# Design review: a minibinder for Actinoplanes chorismate mutase

The target is chorismate mutase from Actinoplanes.

Target sequence: MSAETTTKMDQNTGAAEPLAAEEIRAIRERIDEIDQQIIDLWQERARLSQTVGKTRMASGGTRLVLSREREIVERFREALGPDGAQVALMILRAGRGPL

Starting binder: SSEVADILERIRQIAISGNPSKETVERMARILFRIFDEFELSPEIEQRIFDLIIFLFDLLKEIEAEANQ

Predicted starting complex, target first:
């Protein structure tokens, strides 16, 4: 049972109205869920990419395939803009693994 | 470190002024990835590396487009 509120300013959300504060909390909960999904997918992607890299090296190839790196960076940049290109570079490093 | 900064500046100069071959641009990109992977970098240096990699990728696109004309 939720309680009725009559607060002026919600310090956690910064909203001046109780209804707006409630809406912000609900949206933040969904954002937190999405953030966890992104983290999980990032970690899964890194693990899979490291497996591909190890397999490639075991067969005589190289850890870094520049044409593949370019494809992924461009895909992220096209979808998300310049910030996406930077995200791609970070996620690609995670995929090459520690060391 | 000043050694990484010197390398980044050399790569920038070649990319902007040197009219590098496709092979040279690819080699410079591989150097940037190695630095990014192997060194502990300040946020400033890290951003310069990102900017250069993206610039080099765009330069590769230009070189490839010219070859197809």
């Amino acid at each position: 049972m939720s309680a009725e509120t009559t607060t002026k300013m919600d310090q956690n959300t910064g909203a001046a109205e109780p209804l707006a504060a409630e809406e912000i909390r609900a949206i933040r909960e969904r954002i937190d869920e999405i953030d966890q999904q992104i983290i999980d997918l990032w970690q899964e992607r890194a693990r899979l990419s490291q497996t591909v890299g190890k397999t490639r090296m075991a067969s005589g190839g190289t850890r870094l395939v520049l044409s593949r790196e370019r494809e992924i960076v461009e895909r992220f940049r096209e979808a998300l803009g310049p910030d996406g290109a930077q995200v791609a570079l970070m996620i690609l490093r995670a995929g090459r693994g520690p060391l | 470190s000043s050694e990484v900064a010197d390398i980044l500046e050399r790569i920038r100069q070649i990319a902007i002024s040197g009219n590098p071959s496709k092979e040279t641009v690819e080699r410079m990109a591989r150097i940037l990835f190695r630095i990014f992977d192997e060194f502990e970098l300040s946020p400033e240096i890290e951003q310069r590396i990102f900017d250069l990699i993206i610039f080099l990728f765009d330069l590769l696109k230009e070189i490839e487009a010219e070859a197809n004309q």

All structures and binding effects described here are computed predictions, and none has been measured in a laboratory.

## 1. F50Y and I54Y

The first candidate changes two residues on binder helix 3: F50, which rests against target Q86, L89 and M90, and I54, which touches target A85. The pair is predicted to impair binding severely, so the starting design remains the parent, the best design so far. No reliable bound structure emerges. Added bulk or poorly accommodated hydroxyls could be responsible, but the two tyrosines cannot be judged separately.

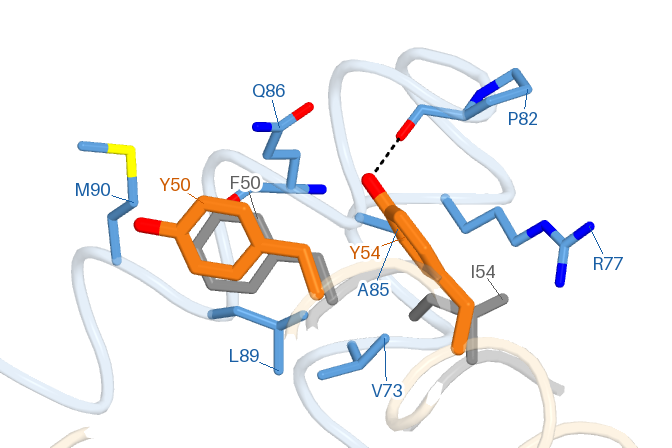
F50Y and I54Y near target A85, Q86, L89 and M90, with old side chains in gray, new ones in orange and target residues in blue. Only one of the repeated predictions is pictured each time, with dashes for its possible hydrogen bonds; only those that persist from model to model count as bonds in the text.

## 2. F57P and E64V

On binder helix 3, F57 lies against target L66, R70 and V73, while E64 forms a salt bridge with target R70. The calculation strongly disfavors changing them to proline and valine, and both changes are dropped. The binder cannot be placed with confidence. Proline tends to disrupt helices and valine cannot form a salt bridge, so either may contribute.

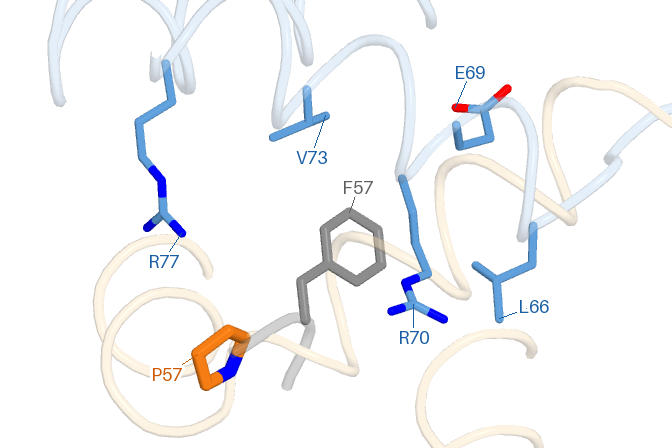
F57P, laid onto the parent's position, near target L66, R70 and V73.

## 3. F57W

This candidate enlarges the binder ring that meets target L66, R70 and V73. A large loss of binding is predicted, and F57 stays. With no dependable complex to inspect, the reason is uncertain, but the site may suit a phenyl ring and have no room for the wider indole.

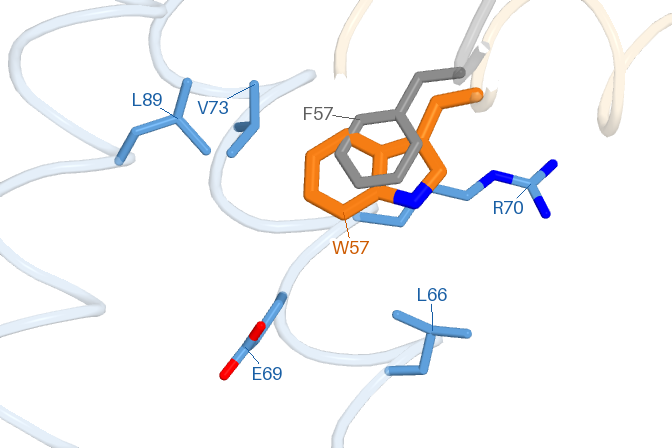
F57W among target L66, E69, R70, V73 and L89.

## 4. F33D and I53G

F33, on binder helix 2, contacts target L64, L66 and L89, and I53, on helix 3, also reaches L89. Together the changes are heavily disfavored by the calculation, and the parent is kept. The binding arrangement becomes uncertain. Aspartate brings charge toward a leucine patch, while glycine removes a side chain and favors helices poorly; both are plausible causes.

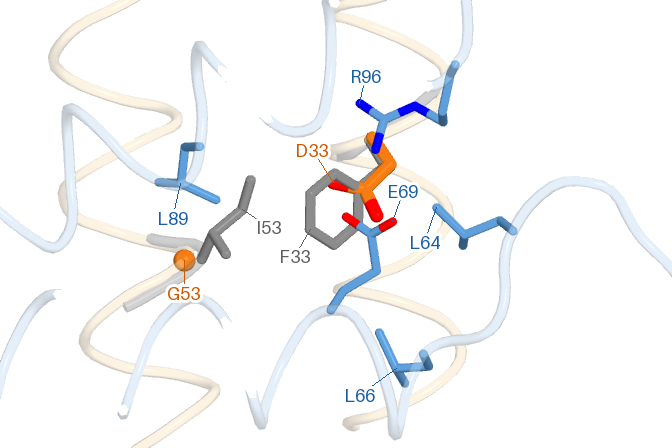
F33D and I53G, laid onto the parent's position, near target L64, L66 and L89.

## 5. A29E and I54L

Binder A29, on helix 2, sits against target L66, and binder I54 against target A85. This candidate is predicted to impair binding and is set aside. Again no trustworthy complex results. Glutamate may be too large and polar beside L66, although leucine's different branching at position 54 could also matter.

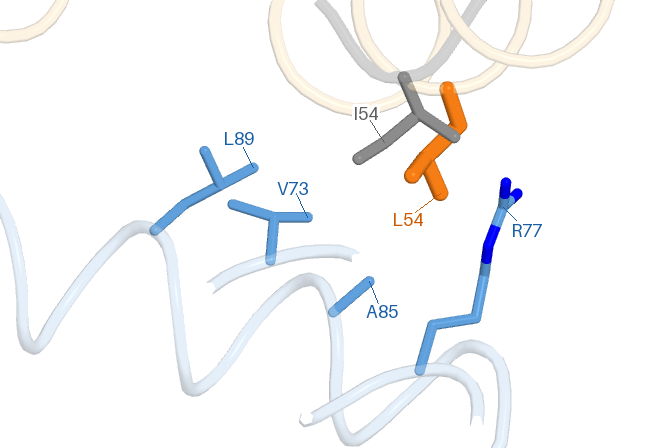
I54L near target V73, R77, A85 and L89.

## 6. F33L

Leucine replaces the binder phenylalanine that spans target L64, L66 and L89. The calculation favors the change, and this candidate becomes the parent.

L33 keeps only the L64 contact. Elsewhere, binder D37 reaches target L99 and binder E46 loses its salt bridge to target R93. Binder K61 eases away from the like-charged target R77, while binder D58 approaches the like-charged target E74. These mixed shifts offer no simple explanation, but a smaller hydrophobic side chain may let the helices settle more comfortably.

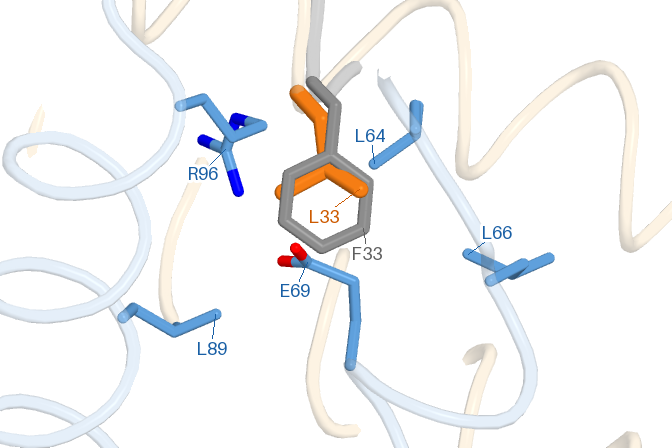
F33L near target L64, L66 and L89.

## 7. I53Y

Binder I53, which touches target L89, becomes an aromatic residue. Predicted binding is greatly impaired, so the isoleucine is retained.

Y53 reaches both L66 and L89 on the target, but binder R30 and F57 lose their hold on L66. F57 picks up target E74 and R77, and binder K61 comes close to R77 again. The tyrosine appears to gain its extra contact by displacing its neighbors.

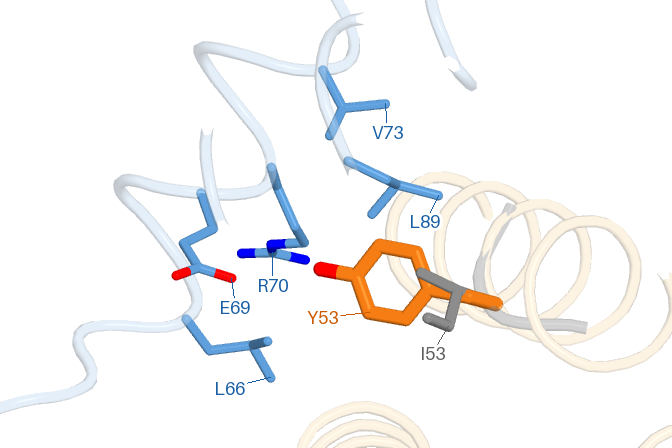
I53Y near target L66, V73 and L89.

## 8. D58W

On binder helix 3, D58 pairs with target R77 while lying near the negative charge of target E74. Tryptophan here is disfavored by the calculation and is not carried forward. W58 finds no lasting contact, although binder F57 gains target E69. Giving up a salt bridge for an unused ring probably costs more than relieving the repulsion returns.

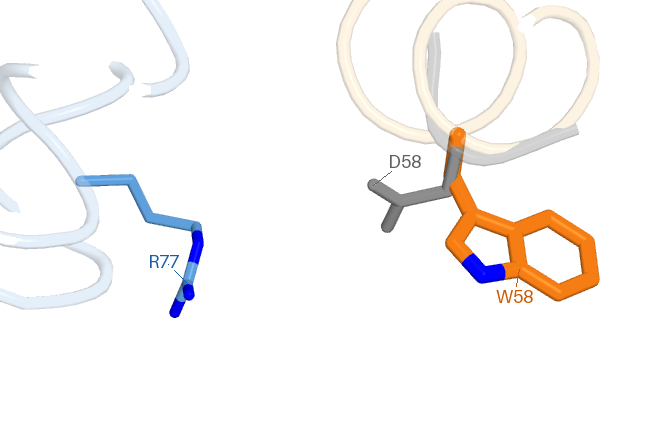
D58W beside target R77.

## 9. L33A

This change shortens the binder leucine that contacts target L64. It is predicted to impair binding sharply, and L33 remains.

A33 only grazes target L64 and R96, and binder F36 loses target L89 and M90. Binder D37 gains contact with R96 and binder E46 regains its bridge to target R93, evidently without compensating. Position 33 seems to need intermediate bulk: less than phenylalanine, yet enough to support the surrounding hydrophobic contacts.

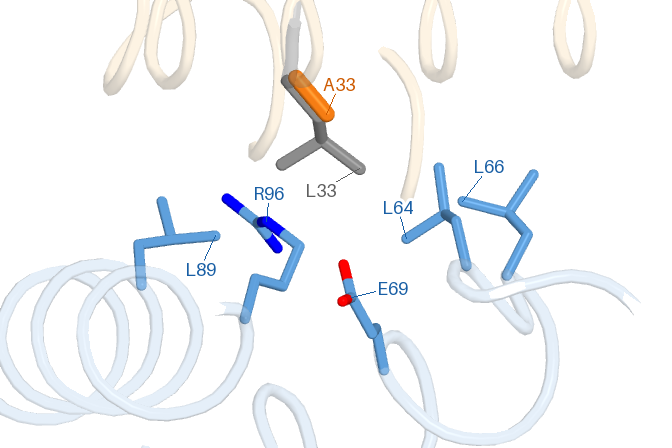
L33A near target L64, L89 and R96.

## 10. E46W

In the parent, E46 on binder helix 3 only brushes target R93. The calculation disfavors the tryptophan, leaving the parent unchanged. W46 rests on target M90, while binder R30 loses target L66. The new hydrophobic contact may not repay that loss or the removal of a negative charge near R93.

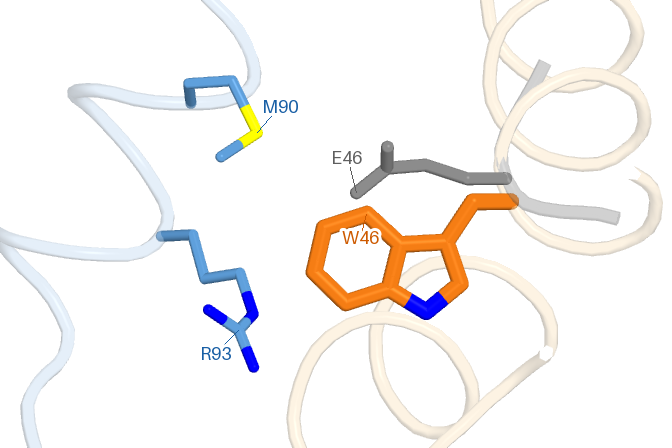
E46W beside target M90 and R93.

## 11. F36E

F36, on binder helix 2, covers target L89, M90 and R93 and makes a backbone hydrogen bond to R93. Glutamate is predicted to impair binding, so F36 is kept.

E36 still touches R93 and forms a salt bridge with it, as does binder E46, but the L89 and M90 contacts and the backbone bond disappear. Charge pairing appears to be a poor substitute for covering this hydrophobic surface.

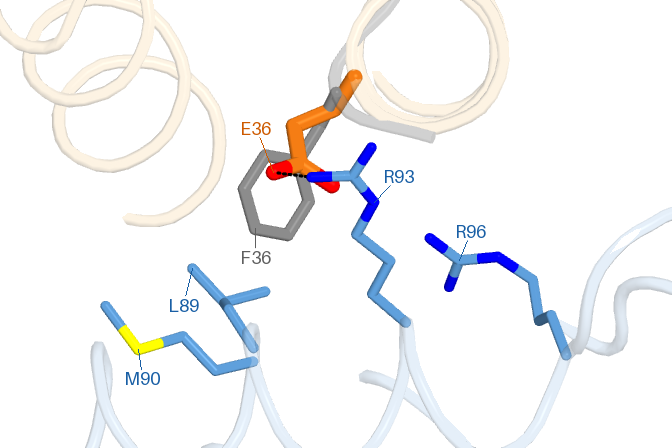
F36E near target L89, M90 and R93.

## 12. F50M

Methionine takes the place of the binder ring lying on target Q86, L89 and M90. This candidate is predicted to improve binding and takes over as the parent.

M50 keeps the same partners. Binder D37 gains contact with target R96, binder E46 bridges to target R93, and binder F57 reaches target E69. Binder D58 also moves clear of target E74. A flexible hydrophobic chain may fit this patch better than a rigid ring, allowing small adjustments across the interface.

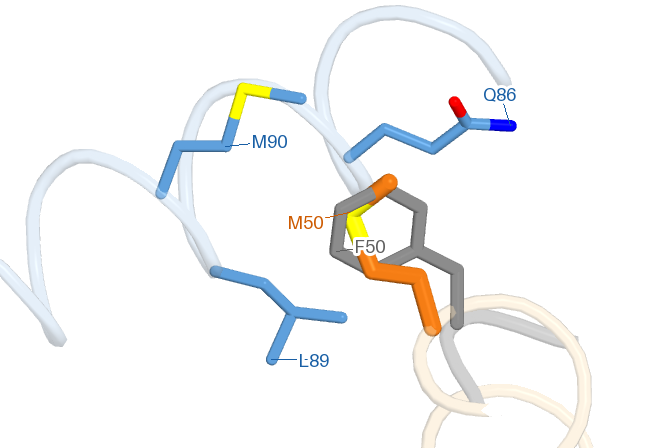
F50M against target Q86, L89 and M90.

## 13. E66R

Binder E66, late in helix 3, has no persistent contact with the target. Reversing its charge leaves predicted binding essentially unchanged, and the parent stands. R66 finds no partner either, which probably explains the indifference.

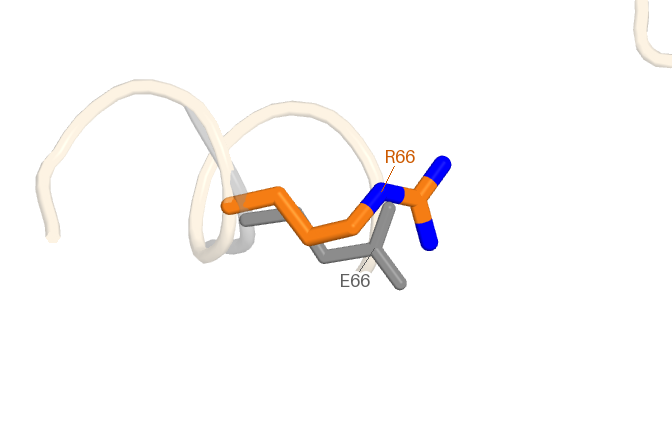
E66R, with no target residue close enough to be drawn.

## 14. R34E and E38M

R34, on binder helix 2, just reaches target L99, and E38, in the following loop, lies against that same leucine. The pair of changes is favored by the calculation, and both pass into the new parent.

E34 forms a salt bridge with target R63 and touches target L64. Binder D37 now pairs with R63 too, while M38 has only slight contact with L99. An acidic face opposite the target's arginine is a plausible source of the gain, but neither change is tested alone.

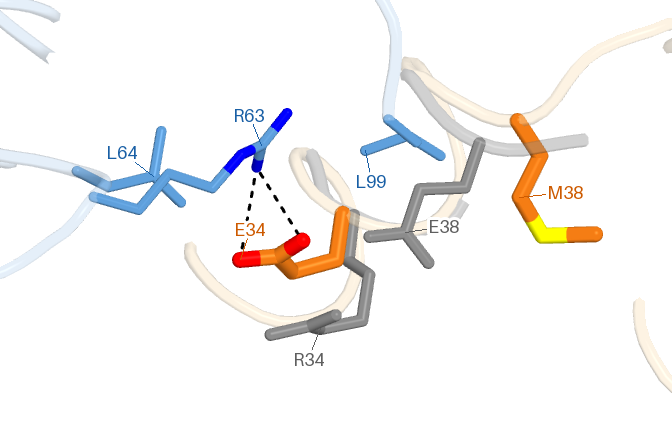
R34E and E38M near target R63, L64 and L99.

## 15. F36R

This candidate puts arginine where binder F36 meets target L89, M90 and R93. Binding is predicted to be impaired, and the change is discarded.

R36 keeps L89, R93 and the backbone bond, and adds a hydrogen bond to the L89 backbone. However, it loses M90 and brings positive charge close to target R93 and R96. Binder D37 loses its close fit against R96, though binder M38 gains one against target L99. Repulsion may contribute, but since glutamate is also disfavored here, lost hydrophobic coverage is the likelier shared cause.

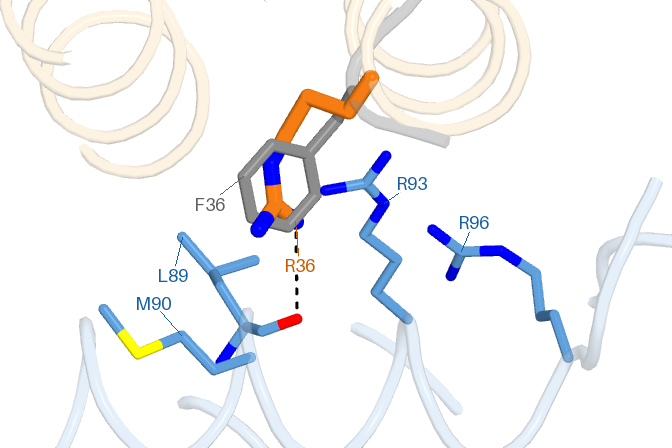
F36R near target L89, M90, R93 and R96.

## 16. E34D

Binder E34, which bridges to target R63 and touches target L64, is shortened by one carbon. The calculation rates the candidate about level with the parent, so E34 stays. D34 preserves the salt bridge but loses L64, suggesting that this particular L64 contact adds little.

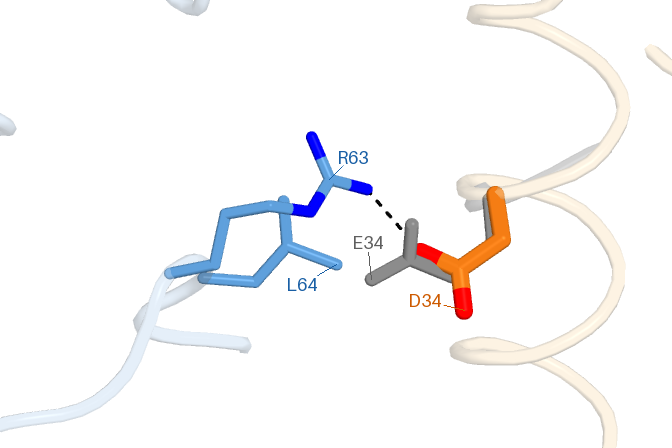
E34D beside target R63 and L64.

## 17. Q47N

Q47, on binder helix 3, hydrogen-bonds to target Q86. Asparagine makes no appreciable difference to predicted binding and is not adopted. N47 maintains the bond, and binder D51 adds another to Q86. Either amide length seems adequate, and the extra bond brings no evident benefit.

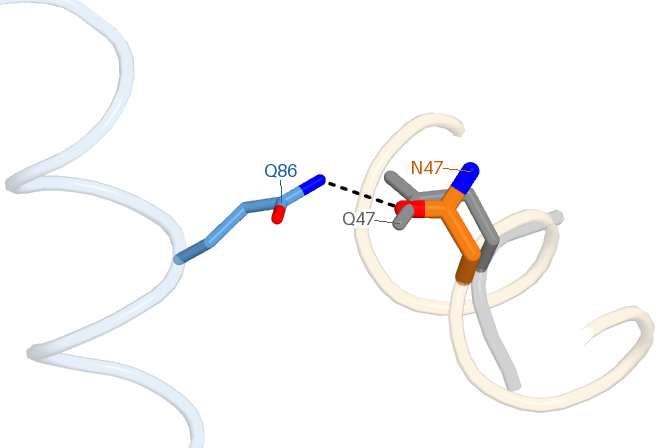
Q47N beside target Q86.

## The final design

Final binder: SSEVADILERIRQIAISGNPSKETVERMARILLEIFDMFELSPEIEQRIMDLIIFLFDLLKEIEAEANQ

The best design is candidate 14, which carries F33L, R34E, E38M and F50M. It is predicted to bind much better than the starting design, and its interface is modelled with confidence.

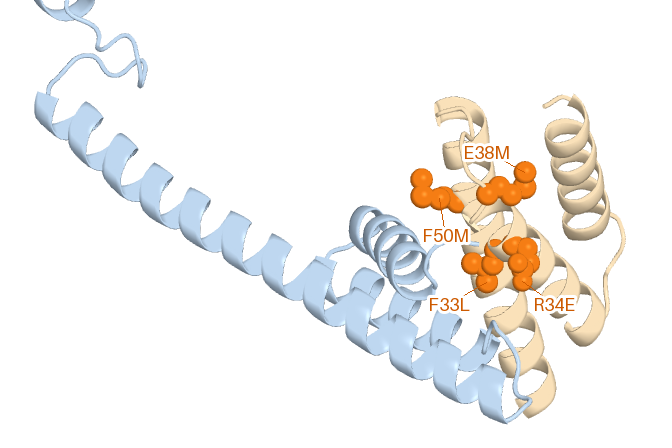
The final complex, with the target in pale blue, the binder in pale orange and side chains that differ from the start as orange spheres.

## What the target wants from a binder

The predictions favor closely sized hydrophobic side chains at the center of the interface. On binder helix 2, that means leucine at 33 against target L64 and phenylalanine at 36 over target L89, M90 and R93. On helix 3, it means methionine at 50 on target Q86, L89 and M90, isoleucine at 53 on L89, and phenylalanine at 57 across target L66, E69, R70 and V73. Binder A29 and I54 are reasonable to keep, though they are changed only in combinations.

Around this center, the favored design offers acids to the target's arginines: binder E34 and D37 to R63, D37 to R96, E46 to R93, and E64 to R70. Binder K61 pairs with target E74. Position 34 tolerates either acid, position 47 either amide, and binder position 66 either charge.

The calculations argue against tyrosine at binder position 53, tryptophan at 46, 57 or 58, alanine at 33, and glutamate or arginine at 36. Several of these add a contact while disturbing existing ones, so the predictions favor a side chain that fits with its neighbors over one that simply reaches more of the target.